The target was phosphohistidine phosphatase from the Bacteroidota/Chlorobiota group.

Target sequence: MKKLIIVRHSKSSWNDDSLLDFDRPLNKRGNEDGKKMSKLLKKYISSVDLLISSSSKRTRLTSSYFQKEIQFENSLFTKKLYHASSNEIIKKLNKIELKVDSVLLIGHNPGLTEFINKTTNINIFNLPTTGVLIINYEIKNWIELDCKVGKVELIKFPKEI

Starting minibinder sequence: QFPFFRPDEDDEDDEDDVAVTRRRIDGKLYAAIIYPSNGRIVEERRLTNRRYDDSFLEALLAALDAR

Predicted starting complex, target first:
């Protein structure tokens, strides 16, 4: 049994046109939602083996809210997840060592929404910013991730709470 | 080294990757901010809490800004 937690980054700011997309920070609502959703997730999970995040400003800032509330044994921030496609997300997850049982992934749409629809028992139109899913895969090794349908245990959006 | 991914000849660490790992040194627990591409430890702090505090997270964000 492997557990994957999916988080889309919190809402970013468009206030400074001089910034590259990679460097856009969170806006006020994004910071509020990051605080709210990390505290909500803490009610279900207190520790996670591995955090993997895109290294963009909005994803690293979103991750800081979750790192305050949840214990992570290891974390990786990488540009390889910046605007990654669903296939690129699957490929990255396939390389995780089998000793890792739980992963929290922070990334971007449309890749996250497509990944969820491709690999789980649900079909959603759009994962909103700071949307959170907990998915259980009946696999022993992360290389098997795309061979089994994940079962969604939890799905929460910031506007629902 | 970042030990949670299998080795792959065609998959090299990104130069700009930043990782956090827990380390046990002489029976004490530390958190280290590292660059996986070269193994450099950018920051290392003794952990007295299982979760990271604001000071450590600020160091992580600064390390990411430096890439």
């Amino acid at each position: 049994m492997k557990k994957l937690i999916i988080v889309r980054h919190s809402k970013s700011s468009w206030n400074d046109d001089s910034l590259l997309d990679f460097d856009r920070p969170l806006n006020k609502r994004g910071n509020e939602d990051g605080k709210k959703m990390s505290k909500l997730l803490k009610k279900y999970i207190s520790s996670v083996d591995l955090l993997i995040s895109s290294s963009s400003k909005r994803t690293r800032l979103t991750s800081s809210y979750f790192q305050k509330e949840i214990q992570f044994e290891n974390s990786l921030f990488t540009k390889k997840l910046y605007h990654a496609s669903s296939n690129e997300i699957i490929k990255k997850l396939n390389k995780i060592e089998l000793k890792v049982d739980s992963v929290l992934l922070i990334g971007h749409n449309p890749g996250l929404t497509e990944f969820i629809n491709k690999t789980t028992n649900i079909n959603i139109f759009n994962l909103p910013t700071t949307g959170v899913l907990i998915i259980n895969y009946e696999i022993k090794n992360w290389i098997e991730l795309d061979c089994k349908v994940g079962k969604v245990e939890l799905i929460k959006f910031p506007k629902e709470i | 080294q970042f030990p949670f991914f299998r080795p792959d000849e065609d998959d090299e660490d990104d130069e700009d990757d930043v990782a956090v790992t827990r380390r046990r040194i002489d029976g004490k627990l530390y958190a280290a901010i590292i660059y996986p591409s070269n193994g450099r430890i950018v920051e290392e702090r003794r952990l007295t809490n299982r979760r990271y505090d604001d000071s450590f997270l600020e160091a992580l964000l600064a390390a990411l800004d430096a890439r």

Both the structures and the binding outcomes drawn from them were computed, not measured.

The mutant p.Phe5Tyr/p.Val18Glu was predicted to be very harmful and was discarded. In the starting binder, loop residue Phe5 lay against target Ile52, Leu76, Lys92, Lys95 and Ile96, while strand residue Val18 shared a backbone hydrogen bond with target Phe77. The mutant could not be placed reliably on the target. A charge beside the paired strands may have been unfavorable, but neither mutation was tested alone.

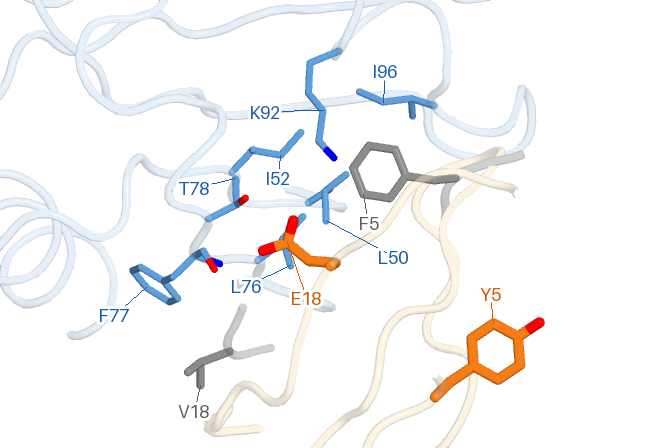
The binder's p.Phe5Tyr/p.Val18Glu is overlaid on the starting pose, with old side chains gray, new ones orange and target residues, including Leu76, Phe77 and Ile96, blue. Only one of the repeated predictions is pictured each time, with dashes for its possible hydrogen bonds; the text goes by what most predictions agree on, which may be fewer bonds.

The pair p.Phe5Ile/p.Asp14Asn came out ahead in the prediction and became the parent for subsequent mutants. The smaller Ile5 kept target Lys92, Lys95 and Ile96 but gave up Ile52 and Leu76, and loop position 14 only grazed the target in either form. Binder Asp8 gained a salt bridge to target Lys92, and both it and binder Asp13 now met target Lys80. The acidic loop may have settled better among these lysines, through either mutation or both.

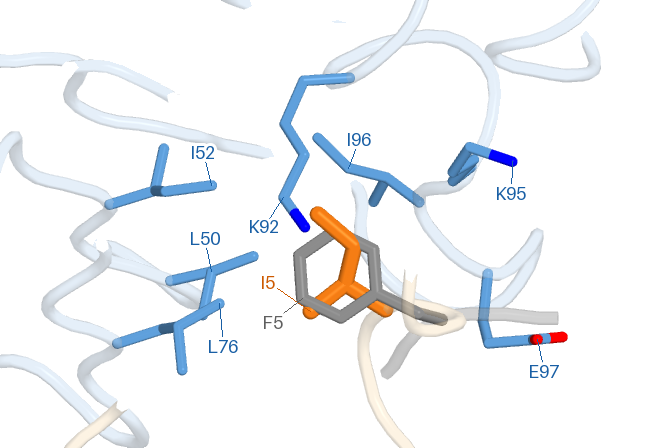
Binder p.Phe5Ile is shown among target Ile52, Leu76, Lys92, Lys95 and Ile96.

In the binder's helix, p.Glu58Ala was predicted to be harmless, and the parent was kept. Neither side chain made lasting contact with the target, which probably explained the tolerance.

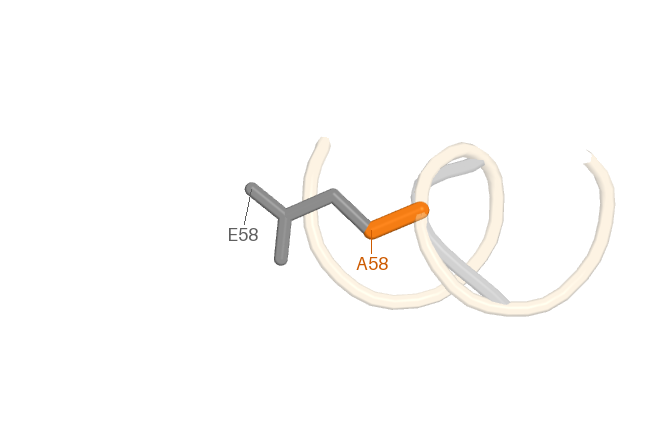
Binder p.Glu58Ala is shown with no target residue near enough to draw.

With p.Ile5Thr/p.Leu60Phe, the design fell far behind the parent in the prediction. Thr5 retained target Lys95 but lost Lys92 and Ile96, and binder Phe2 came away from target Leu50, Asn74 and Leu76. In the helix, Phe60 rested on target Phe77 as leucine had. The losses suggested that the smaller, polar threonine loosened the N-terminal loop, although a cost from Phe60 could not be excluded.

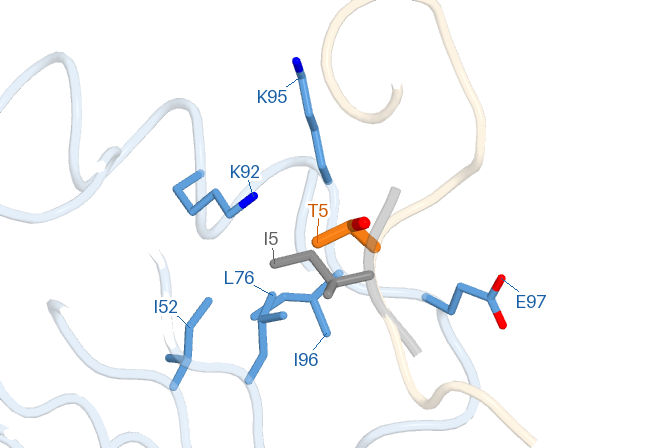
Target Lys92, Lys95 and Ile96 appear beside binder p.Ile5Thr.

The mutant p.Leu61Ser came out about level in the prediction and was not adopted. The binder's helical Leu61 had leaned on target Arg60 and the target's own Leu61, whereas serine only brushed target Lys57 and Arg60. Binder Asp8 also lost its salt bridge to target Lys92. These contacts appeared dispensable here.

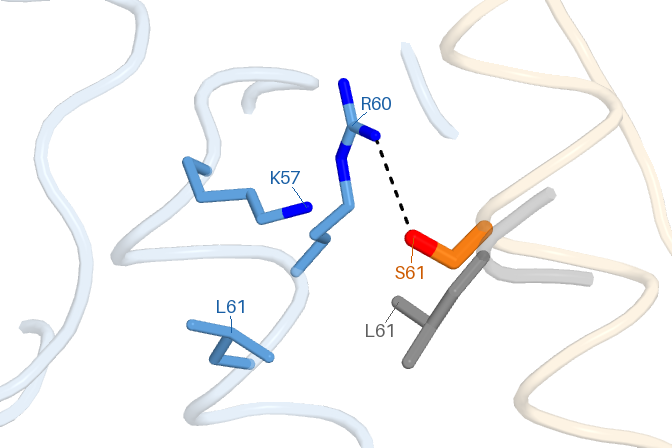
Binder p.Leu61Ser is drawn with target Lys57, Arg60 and Leu61.

The loop mutation p.Asp11Tyr was predicted to be harmless and left the parent in place. Tyrosine gave up the aspartate's salt bridge to target Lys80 and found no stable partner, while binder Ile5 reached target Leu76. Other acidic residues in the loop may have made this charge redundant.

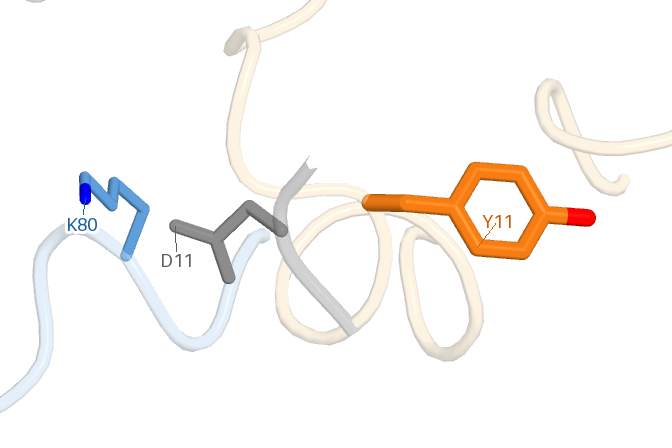
Binder p.Asp11Tyr is shown near target Lys80.

Combining p.Asp16Met/p.Val20Trp was predicted to be strongly harmful. In the loop, Met16 lost the aspartate's salt bridge to target Lys79. On the strand, Trp20 kept its backbone pairing with target Ser75, added hydrogen bonds to Gln67 and Ser75, and spread over Phe72, Glu73 and Asn74, while binder Phe2 left target Leu50. The lost charge, the added bulk or both may have outweighed the new contacts.

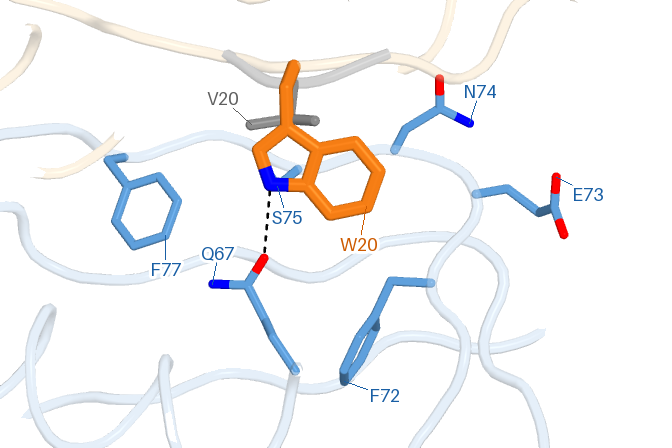
Binder p.Val20Trp is shown with target Gln67, Phe72, Glu73, Asn74 and Ser75.

For p.Arg51Lys, the prediction was essentially unchanged, and the parent stood. Lysine at this loop position still touched target Glu69 and Ile70, but lacked arginine's salt bridge to Glu69 and hydrogen bond to the Lys68 backbone. Both side chains held a positive charge near target Lys42, so any repulsion presumably persisted.

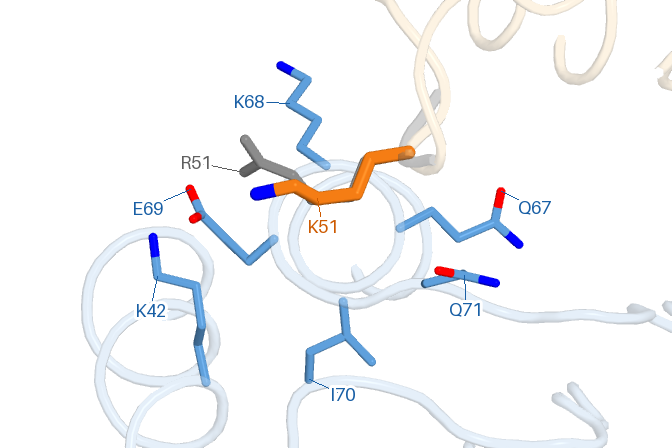
Target Lys42, Lys68, Glu69 and Ile70 are drawn around binder p.Arg51Lys.

The mutant p.Leu61Val came out behind in the prediction. Valine still touched target Leu61, but met target Arg60 through a backbone hydrogen bond instead of packing, and binder Leu57 lost target Ser64. Because serine had been tolerated, smaller size alone was an unlikely cause. Valine's branching next to the backbone may have suited the helix poorly.

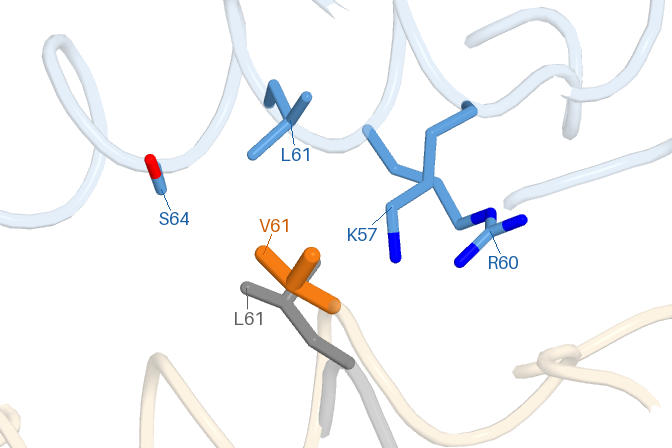
Binder p.Leu61Val appears with target Lys57, Arg60, Leu61 and Ser64.

Near the N-terminus, p.Phe4Tyr was predicted to be harmless but was not carried forward. The ring stayed against target Asn74, Lys99 and Val100, and the backbone remained bonded to target Glu97. A new hydrogen bond to Asn74 brought no evident benefit, perhaps because it merely replaced bonds to water.

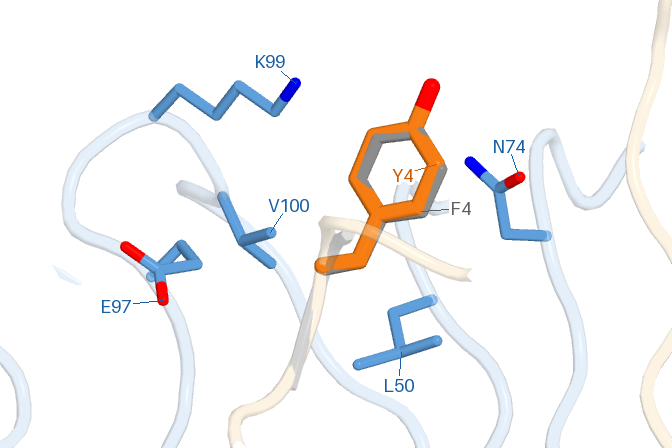
Binder p.Phe4Tyr is shown beside target Asn74, Glu97, Lys99 and Val100.

The prediction put p.Asp17Ala/p.Arg67Ser behind the parent. Asp17, just before the binder's strand, had lain against target Leu76 and Thr78 and hydrogen-bonded to the latter; alanine lost that bond and hardly reached either. The binder's terminal Arg67 had only skimmed target Lys79, and serine made no persistent contact. Position 17 therefore seemed the likelier cause, though it was not isolated.

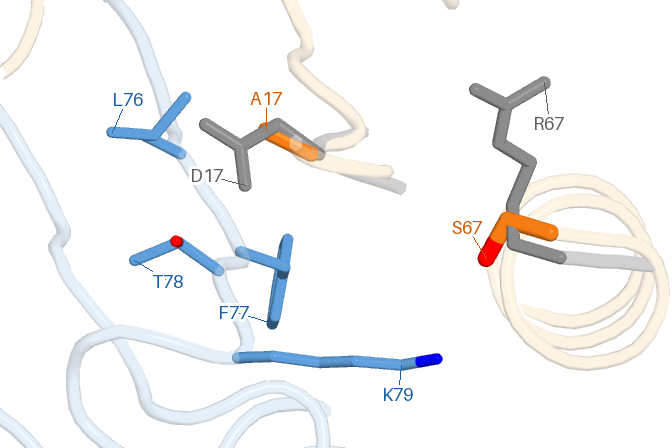
Binder p.Asp17Ala/p.Arg67Ser is drawn with target Leu76, Phe77, Thr78 and Lys79.

The mutant p.Ile5Tyr/p.Ala19Gly was predicted to be harmful. Tyr5 recovered the original phenylalanine's contacts with target Ile52 and Leu76 and hydrogen-bonded to Lys92, but binder Asp8 lost its salt bridge to that lysine. Position 19 remained marginal to the interface. An aromatic ring may have disturbed the acidic loop, or flexible glycine may have weakened the binder's strand.

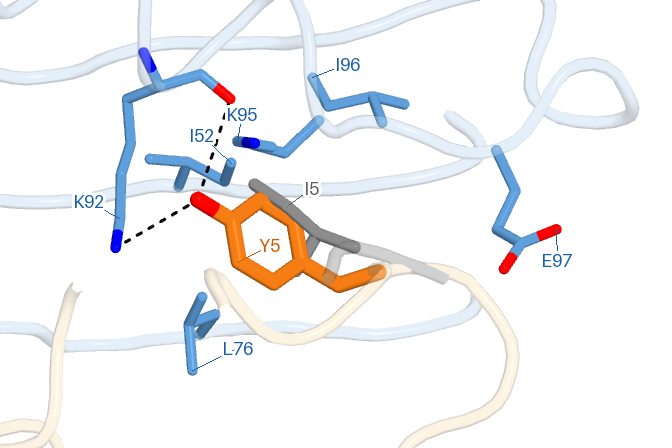
Target Ile52, Leu76, Lys92, Lys95 and Ile96 are shown around binder p.Ile5Tyr.

Together, p.Pro36Gln/p.Leu64Thr came out far behind in the prediction. Loop position 36 lost a glancing contact with target Leu76. Helical Thr64 kept leucine's partners, target Arg60 and Phe77, and added a hydrogen bond to Arg60. Elsewhere, binder Phe2 lost target Leu50 and Asn74, and binder Phe4 lost target Lys99. Contacts at the mutated sites did not explain so large an effect.

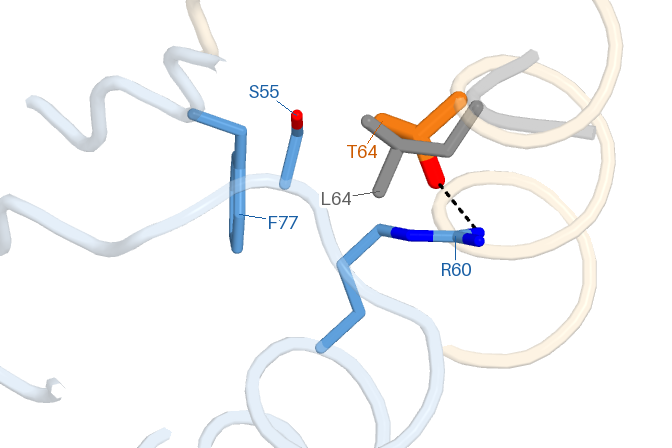
Binder p.Leu64Thr appears beside target Ser55, Arg60 and Phe77.

On the binder's strand, p.Thr21Ser/p.Arg22Lys was predicted to be harmless, and the parent was retained. Ser21 preserved the hydrogen bond to target Asn74. Lys22 kept the bonds to the backbone of target Phe72 and Glu73, and traded contact with Gln71 for a salt bridge to Glu73. Conserving the hydrogen bonds was apparently enough.

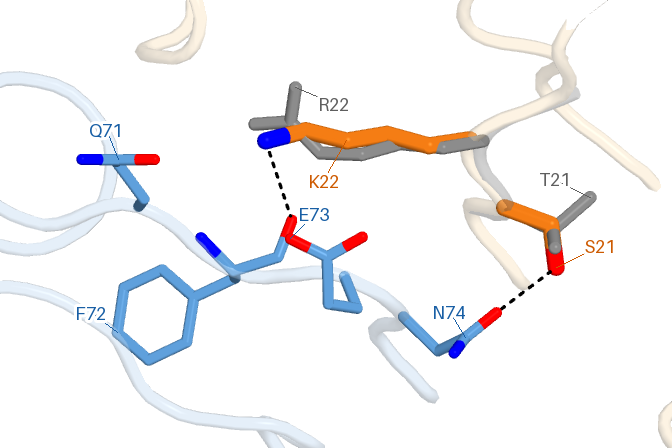
Binder p.Thr21Ser/p.Arg22Lys is shown along target Gln71, Phe72, Glu73 and Asn74.

The single mutation p.Leu64Tyr was predicted to be harmful. Tyrosine kept target Arg60 but left Phe77, reaching target Phe22 and hydrogen-bonding to Ser55 instead. Binder Asp16 also lost its salt bridge to target Lys79. The long, polar-tipped ring probably fitted this site less well than leucine.

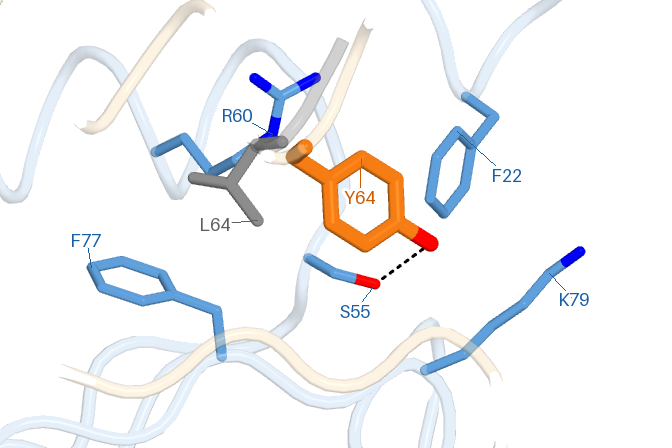
Target Phe22, Ser55, Arg60, Phe77 and Lys79 are drawn with binder p.Leu64Tyr.

The mutation p.Arg51Thr was predicted to be helpful and was kept. Threonine preserved the hydrogen bond to the target Lys68 backbone and the packing against Lys68, Glu69 and Ile70. It gave up the Glu69 salt bridge but placed no positive charge beside target Lys42. Binder Arg50 gained a hydrogen bond to target Gln71, and binder Tyr52 a backbone bond to target Gln67. Since lysine had made little difference, relief of repulsion was a plausible explanation.

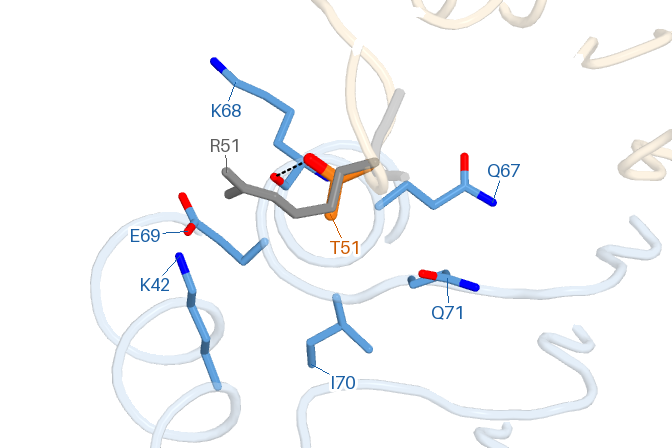
Binder p.Arg51Thr is shown with target Lys42, Gln67, Lys68, Glu69, Ile70 and Gln71.

The best design overall carried p.Phe5Ile/p.Asp14Asn/p.Arg51Thr and came out ahead of the starting binder in the prediction.

Final sequence: QFPFIRPDEDDEDNEDDVAVTRRRIDGKLYAAIIYPSNGRIVEERRLTNRTYDDSFLEALLAALDAR

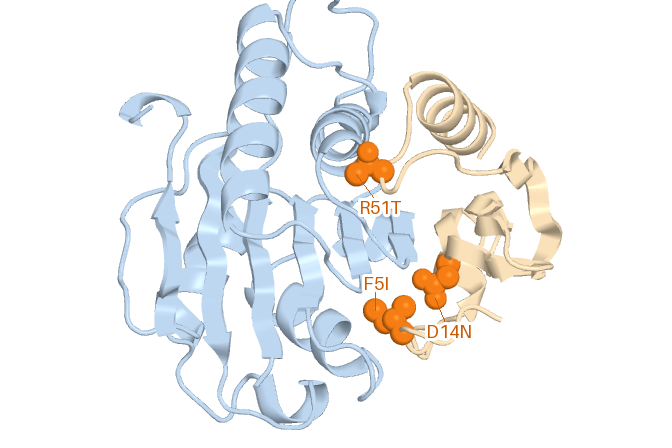
The final complex shows the target in pale blue, the binder in pale orange and the side chains from p.Phe5Ile/p.Asp14Asn/p.Arg51Thr as orange spheres.

The predictions favored a binder strand whose positions 18, 20 and 22 paired with the backbone of target Phe77, Ser75 and Glu73, flanked by nonpolar packing. On one side, that packing came from binder Phe2, phenylalanine or tyrosine at 4, and isoleucine at 5, although position 5 was never varied alone. Phe2 lost target Leu50 in every strongly harmful mutant that could be placed. On the other side, binder Leu60 and Leu64 covered target Phe77. The favored design also presented acidic loop residues to target Lys79, Lys80 and Lys92, Asp17 to target Thr78, and an uncharged threonine at 51 near target Lys42. Binder positions 11, 21, 22 and 58 tolerated the substitutions tried, as did 61 with serine.

The predictions argued against positive charge at binder position 51, valine at 61 and tyrosine at 64. Less certainly, because the evidence came from paired mutations, they disfavored threonine or tyrosine at 5, removal of Asp16 or Asp17, glutamate at 18 and tryptophan at 20. Extra hydrogen bonds or broader contact did not by themselves improve predicted binding.